Researcher: The target is an archaeal Roadblock/LAMTOR2 domain-containing protein: MIEKPLEELSWIEGVREIYVVSQEGFVLFKRGESGEDVAQTLVGYLNNIGLKETELGDLEFGIFDGEKMSSIVVLGKRISLVVFLESEFSLAFTIKKAKEAVQKIESLI
The starting design is a 77-residue minibinder: SERRERLRRELEELREFLREEAEEEGDDDDDAYGIVAVDPNVKIGGIEILSIIVVFKKPPSEEDIEELERIIREALQ

Here is the predicted structure of the unmutated complex.
């Protein structure tokens, strides 16, 4: 059921791994073997910023960009989606699809 | 650098995408989303991170941007 949105994201050129993380920090679903701990750490980092920013506005997503890989974290109401993308590929397109995937996943859980 | 130039182009495309989303909400004069970026040059979980970009539902004021940049950097502590 949620395998379909994850599979569709995995077809995007440059996407290496995908993780769905609960509000409590648990990985609920994944396509990847090695990025689970990093994914949980990045979600925790963004949530920490969000707690400090409650007076400044709603945090939607974050990009952790490096030389070879961009890590995208999209915050949903009940889950967060982490996508590891090779840096030469399209961030904007992948983020658009990741936001759509979060909506689909949340509608199914 | 090539990375920063590429990132800048991607952020411009992202702003366009987010602006199009905001049109159905009637926010058409300014960016519908706020984008704040820092360049901390750190490693998290062995992954090199040169830039952190955080996107908010609504743009922060100019005064809030400096505070957000500080908060983003401090959260790395």
């Amino acid at each position: 059921m949620i395998e379909k949105p994850l599979e569709e994201l995995s077809w995007i050129e440059g996407v290496r791994e995908i993780y769905v993380v609960s509000q409590e920090g648990f990985v609920l679903f994944k396509r990847g073997e090695s990025g689970e701990d990093v994914a949980q750490t990045l979600v925790g980092y963004l949530n920490n910023i969000g707690l400090k920013e409650t007076e400044l506005g709603d945090l939607e997503f974050g990009i952790f960009d490096g030389e070879k890989m961009s890590s995208i974290v999209v915050l949903g109401k009940r889950i967060s989606l982490v996508v590891f993308l090779e840096s030469e590929f399209s961030l904007a397109f992948t983020i658009k699809k990741a936001k759509e995937a979060v909506q689909k996943i949340e509608s199914l859980i | 650098s090539e990375r920063r130039e590429r990132l800048r182009r991607e952020l411009e495309e992202l702003r366009e995408f987010l602006r199009e989303e905001a049109e159905e909400e009637g926010d058409d004069d300014d960016d519908a989303y706020g984008i704040v970026a820092v360049d901390p040059n750190v490693k998290i979980g062995g992954i090199e991170i040169l830039s952190i970009i955080v996107v908010f539902k609504k743009p922060p004021s100019e005064e809030d941007i400096e505070e957000l940049e500080r908060i983003i950097r401090e959260a790395l502590q």
How does it sit?

Modeller: All structures and outcomes here are computed, with binding judged from a modelled interface rather than measured. The binder's third strand pairs through its backbone with the target's Asp58 to Asp65 stretch. Its first helix covers target Phe61, Ala92 and Ile95, with salt bridges to Asp65 and Lys99. Its second strand and second helix meet the target helix carrying Leu42, Tyr45 and Ile49.

Researcher: With that as the incumbent, what does L7R/F17W/V55L do to the binder?

Modeller: It is predicted to impair binding severely. Arg7 gains a salt bridge to target Asp65, while Trp17 and Leu55 keep the old partners. Leucine favors strands less than valine does, but the contacts leave so large a drop unexplained.

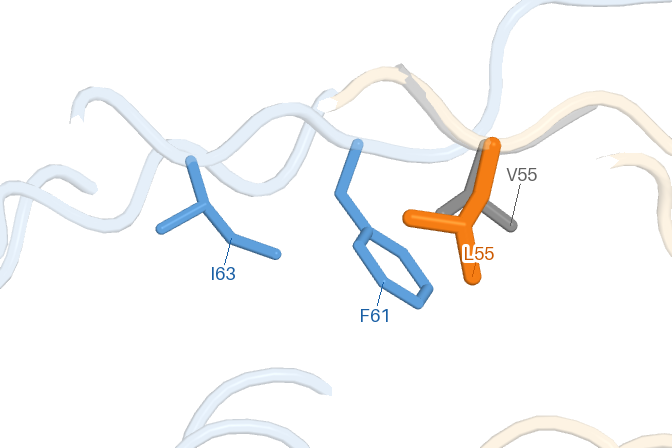
V55L beside target Phe61 and Ile63, with the old side chain gray, the new one orange and the target blue. The close-ups each come from a single predicted structure, whose polar contacts are dashed; the text follows the consensus of the predictions, so the two can differ.

Researcher: And L11Y/E13G/L14D, in the first helix?

Modeller: That comes out far behind in the prediction. Tyr11 reaches target Phe61 and Ile95, but Asp14 abandons both and hydrogen-bonds to Ser90. Gly13 loses target Ala92. A charge beside that hydrophobic patch and a helix-loosening glycine are both plausible costs.

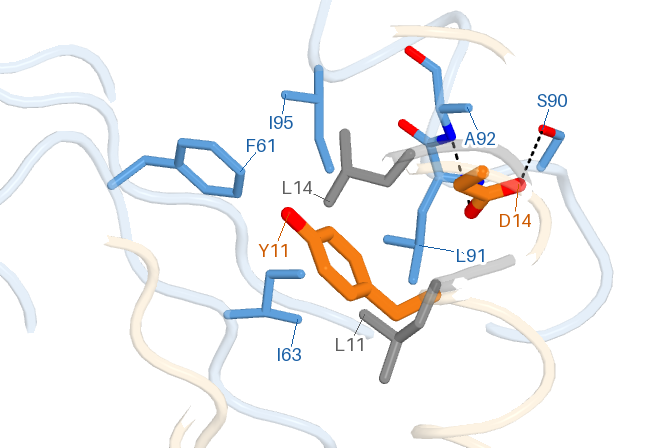
L14D and L11Y near target Phe61, Ala92 and Ile95.

Researcher: What about L50D/I72Y?

Modeller: It is much inferior by the score. Asp50 keeps the strand pairing but loses leucine's contact with target Gly66 and Glu67, and its charge may suit this acidic turn poorly. In the second helix, Tyr72 drops a backbone hydrogen bond to target Tyr45.

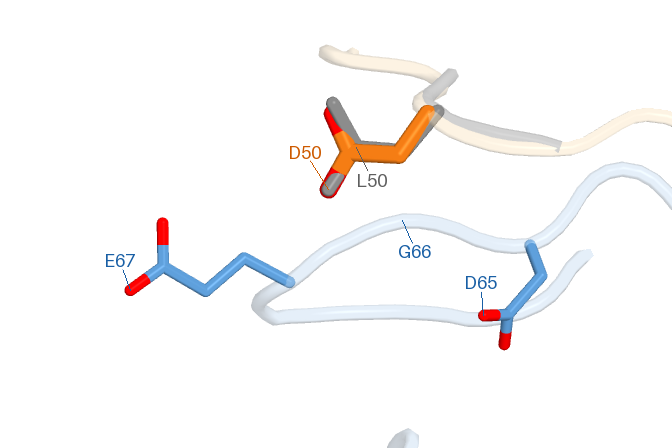
L50D beside target Asp65, Gly66 and Glu67.

Researcher: How does E10L/S51P fare?

Modeller: The prediction puts it far behind. Glu10 hydrogen-bonded to the backbone of target Leu91 and Ala92, which leucine's side chain cannot do. Pro51 keeps a backbone bond to target Asp65, though proline generally strains a strand.

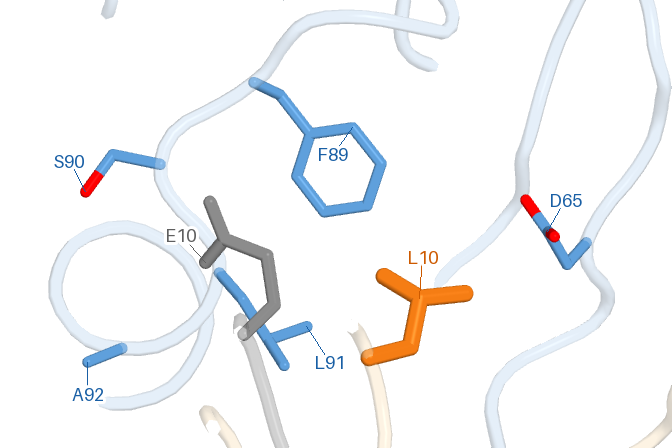
E10L near target Asp65, Leu91 and Ala92.

Researcher: Take L14H/F17L/L50V.

Modeller: This design is inferior by the score. His14 leaves target Phe61, Leu17 no longer reaches target Lys99, and Val50 loses target Glu67. The binder's Glu21 also switches its salt bridge from Lys99 to Lys96. Thinner hydrophobic cover may be the cost.

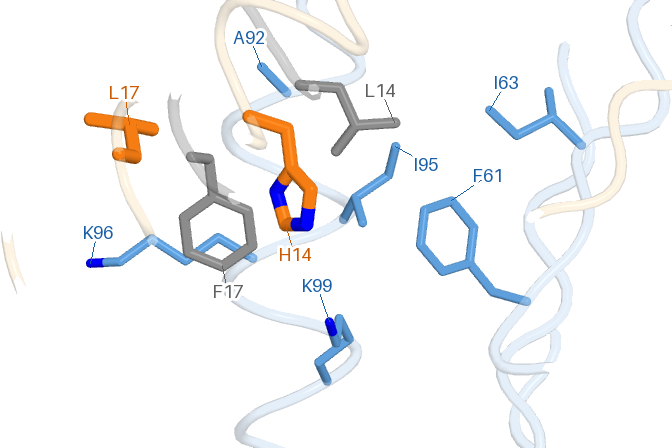
L14H and F17L near target Phe61, Ile95, Lys96 and Lys99.

Researcher: What happens with L7A/L18K/I47V?

Modeller: Predicted binding is heavily impaired. Ala7 loses target Asp65, and Val47 only grazes target Val38. Lys18 trades leucine's contact with target Phe61 for a salt bridge to Glu60, but sits near the like-charged Lys99, probably a poor exchange.

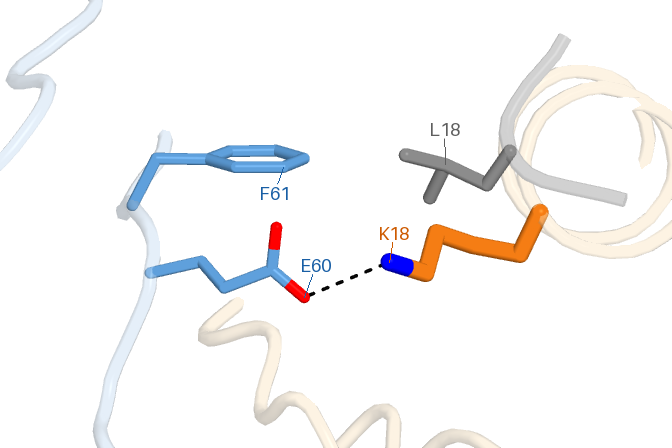
L18K beside target Glu60 and Phe61.

Researcher: And E10D/E48K/F56L?

Modeller: It falls far behind in the prediction. Asp10 keeps the charge but loses the bonds to the target's Leu91 and Ala92 backbone, presumably for lack of reach. Lys48 stays peripheral, and Leu56 still meets target Leu59.

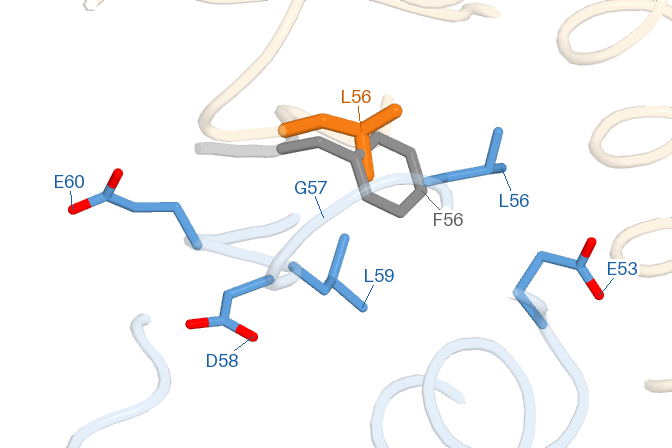
F56L beside target Leu56, Asp58 and Leu59.

Researcher: What of R3K/E13L/F56Y?

Modeller: It is predicted to impair binding. Lys3 exchanges the salt bridge with target Asp65 for hydrogen bonds to Gly66, Glu67 and Ser87, and Leu13 drifts from target Ala92. Tyr56 touches more of the target loop, yet neighboring binder Lys57 loses its backbone bond to Asp58.

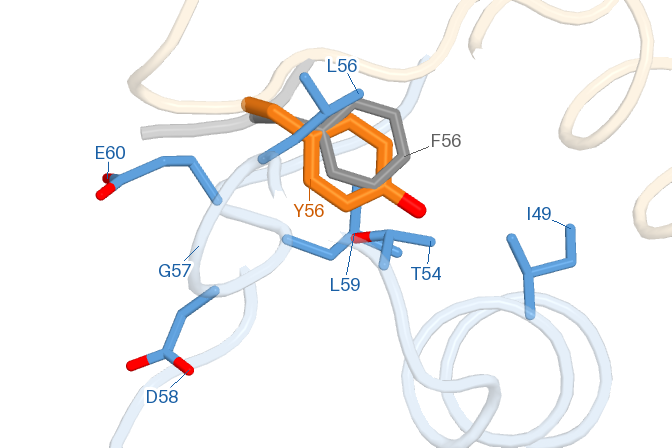
F56Y against target Leu56, Asp58 and Leu59.

Researcher: How about L14F/F17E/I52T?

Modeller: By the score it is far inferior, and the model cannot place the binder reliably, so new contacts are unknown. The swaps alter the helix face over target Phe61 and Lys96 and make a strand residue against Tyr45 and Phe64 more polar. Disrupting both surfaces may be too much.

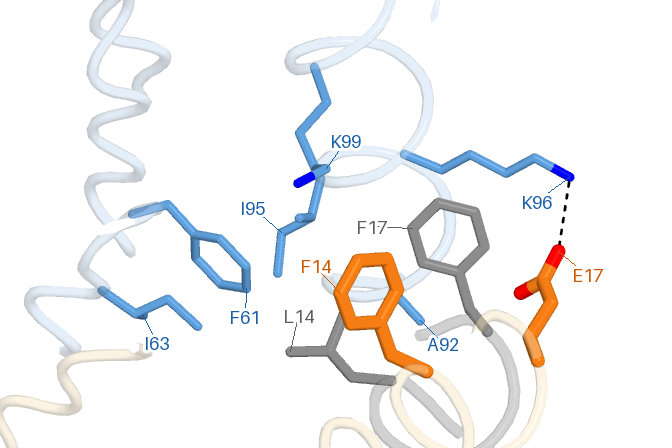
L14F and F17E with target Phe61, Ile95, Lys96 and Lys99.

Researcher: And E21D/E48D/S51K?

Modeller: That comes out far behind in the prediction. Asp21 loses the salt bridge to target Lys99, probably because it is shorter. Asp48 remains marginal, and Lys51 keeps its backbone bond to target Asp65 without forming a salt bridge.

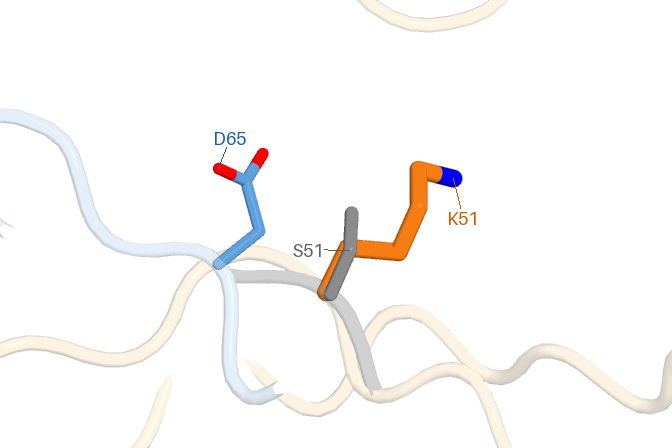
S51K beside target Asp65.

Researcher: What does E10L/F56V give?

Modeller: An inferior design by the score. Leu10 again forfeits the hydrogen bonds to target Leu91 and Ala92, and binder Arg3 loses its salt bridge. Val56 retains target Leu59, so the helix swap is the likelier cost.

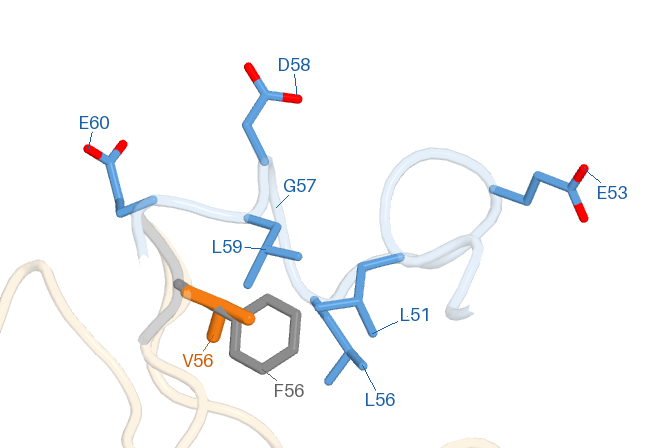
F56V near target Gly57, Asp58 and Leu59.

Researcher: Consider R3I/E13D.

Modeller: The pair is predicted to impair binding. Ile3 rests against target Glu67 but has no charge to pair with Asp65, and the shorter Asp13 hardly reaches target Ala92. Either loss could matter.

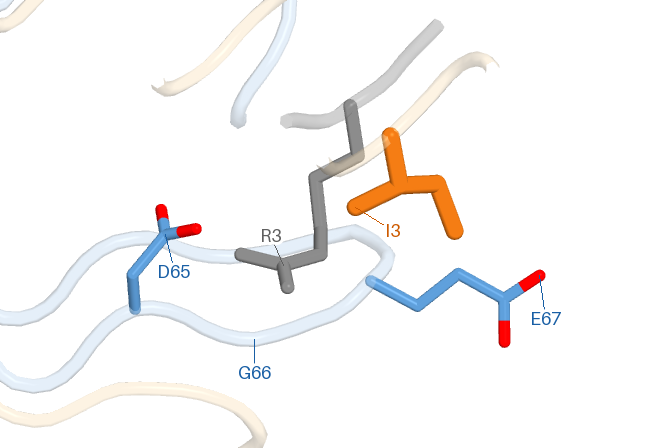
R3I near target Asp65, Gly66 and Glu67.

Researcher: And A37S/I44M?

Modeller: It comes out ahead in the prediction and becomes the incumbent. Like the alanine before it, Ser37 in the first strand has no lasting target contact. Met44, in the second, keeps target Thr41 and Leu42 and adds Tyr45. A longer, flexible side chain may fit that hydrophobic surface better, though the swaps' shares cannot be separated.

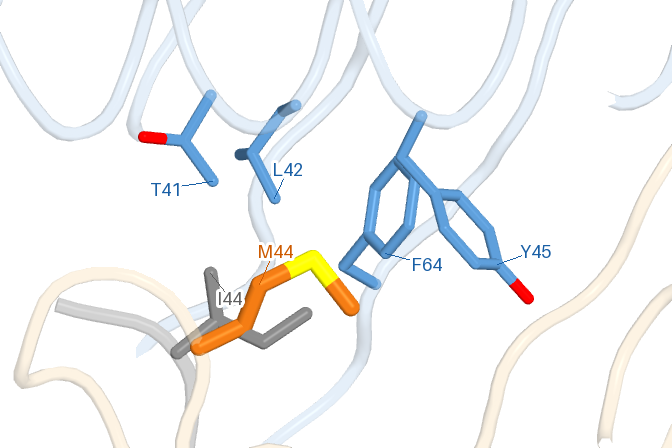
I44M against target Thr41, Leu42, Tyr45 and Phe64.

Researcher: On that incumbent, what about L50M/K57R?

Modeller: It is about level by the score, so neither swap is kept. Met50 preserves leucine's contacts with the target's Asp65 to Glu67 turn, and Arg57 keeps the backbone bond to target Asp58. Both are chemically conservative.

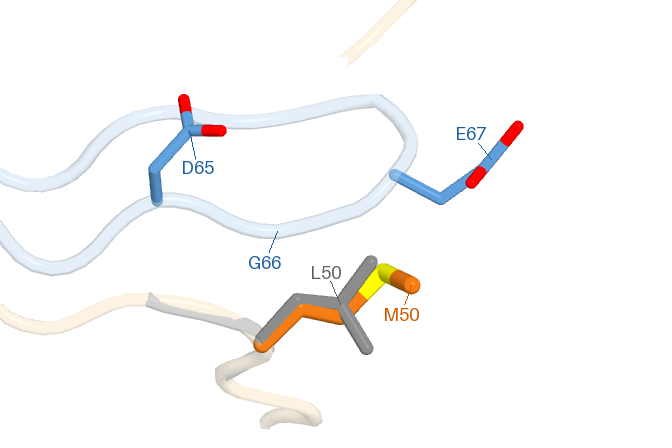
L50M beside target Asp65, Gly66 and Glu67.

Researcher: How does R3E/L14F/E48H do?

Modeller: It is predicted to impair binding sharply. Glu3 loses target Asp65, as expected of like charges, and His48 stays peripheral. Phe14 holds target Phe61 and Ile95 and adds Ala92, but binder Phe17 and Glu21 both lose Lys99, perhaps because the ring displaces the helix.

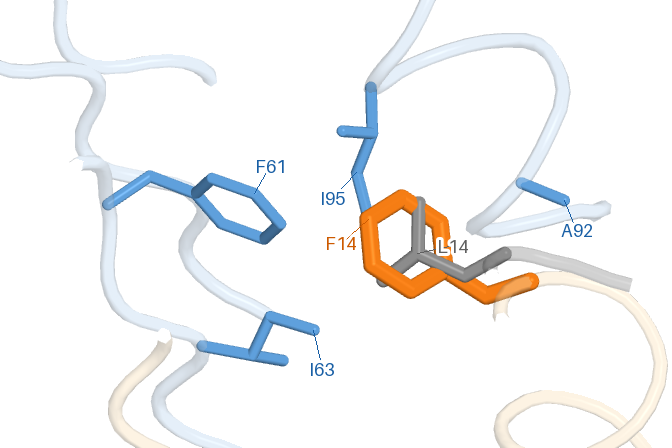
L14F against target Phe61, Ala92 and Ile95.

Researcher: And I47V/L50N/F56V, all in the third strand?

Modeller: This is superior by the score, and the new incumbent carries all three. Val47 keeps target Val38. Asn50 hydrogen-bonds to the backbone of target Glu67 without aspartate's charge, and binder Arg3 gains a salt bridge to Glu67. Val56 lies along target Gly57, Asp58 and Leu59. Both valine swaps appeared in losing designs with other partners, so no single swap can take the credit.

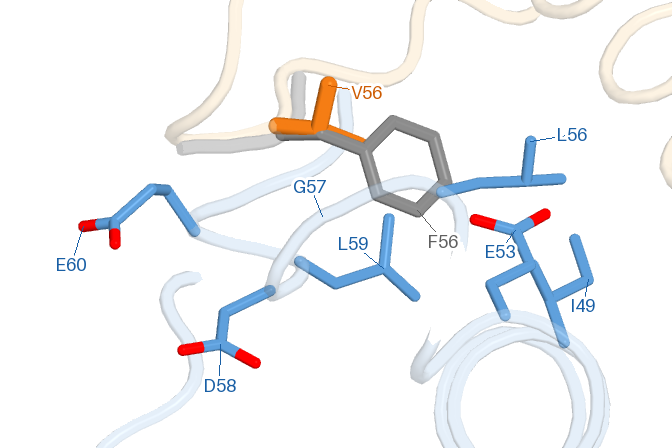
F56V along target Gly57, Asp58 and Leu59.

Researcher: What about D64Q/I71E, in the second helix?

Modeller: Predicted binding is essentially unchanged, and the incumbent stays. Gln64 still meets target Leu56. Glu71 largely gives up isoleucine's contacts with target Ile49, Lys52 and Glu53, which suggests this edge is tolerant.

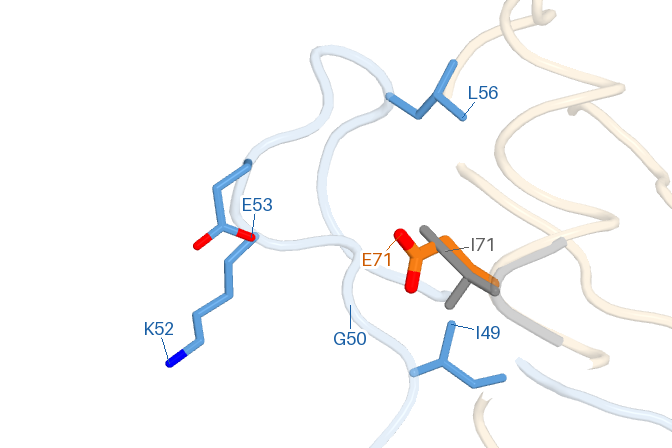
I71E near target Ile49, Lys52 and Glu53.

Researcher: Which design is best overall?

Modeller: The one carrying A37S/I44M/I47V/L50N/F56V, which is predicted to improve binding over the start and has a confidently modelled interface: SERRERLRRELEELREFLREEAEEEGDDDDDAYGIVSVDPNVKMGGVEINSIIVVVKKPPSEEDIEELERIIREALQ

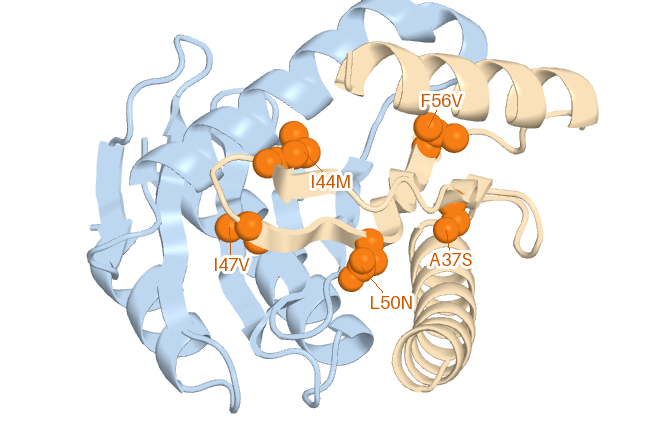
The whole final complex, with the target pale blue, the binder pale orange and side chains that differ from the start as orange spheres.

Researcher: What does this target want from a binder?

Modeller: The predictions favor a strand paired along target Asp58 to Asp65, with hydrophobic Ile52, Ile53 and Val55 against target Phe64, Ile63 and Phe61. The best design adds flexible Met44 by target Tyr45, neutral, polar Asn50 at the acidic turn, and compact valines at 47 and 56.

On the first helix, they favor Leu14 and Leu18 over target Phe61, aromatic Phe17 against the target's lysines, and long charged side chains: Arg3 for target Asp65 and Glu67, Glu10 for the Leu91 and Ala92 backbone, and Glu21 for Lys99.

They disfavor designs that shorten those glutamates, put charge over Phe61, bring acids to the Asp65 turn, or place glycine in the helix or proline in the strand. Since the swaps came in groups, each preference remains an inference.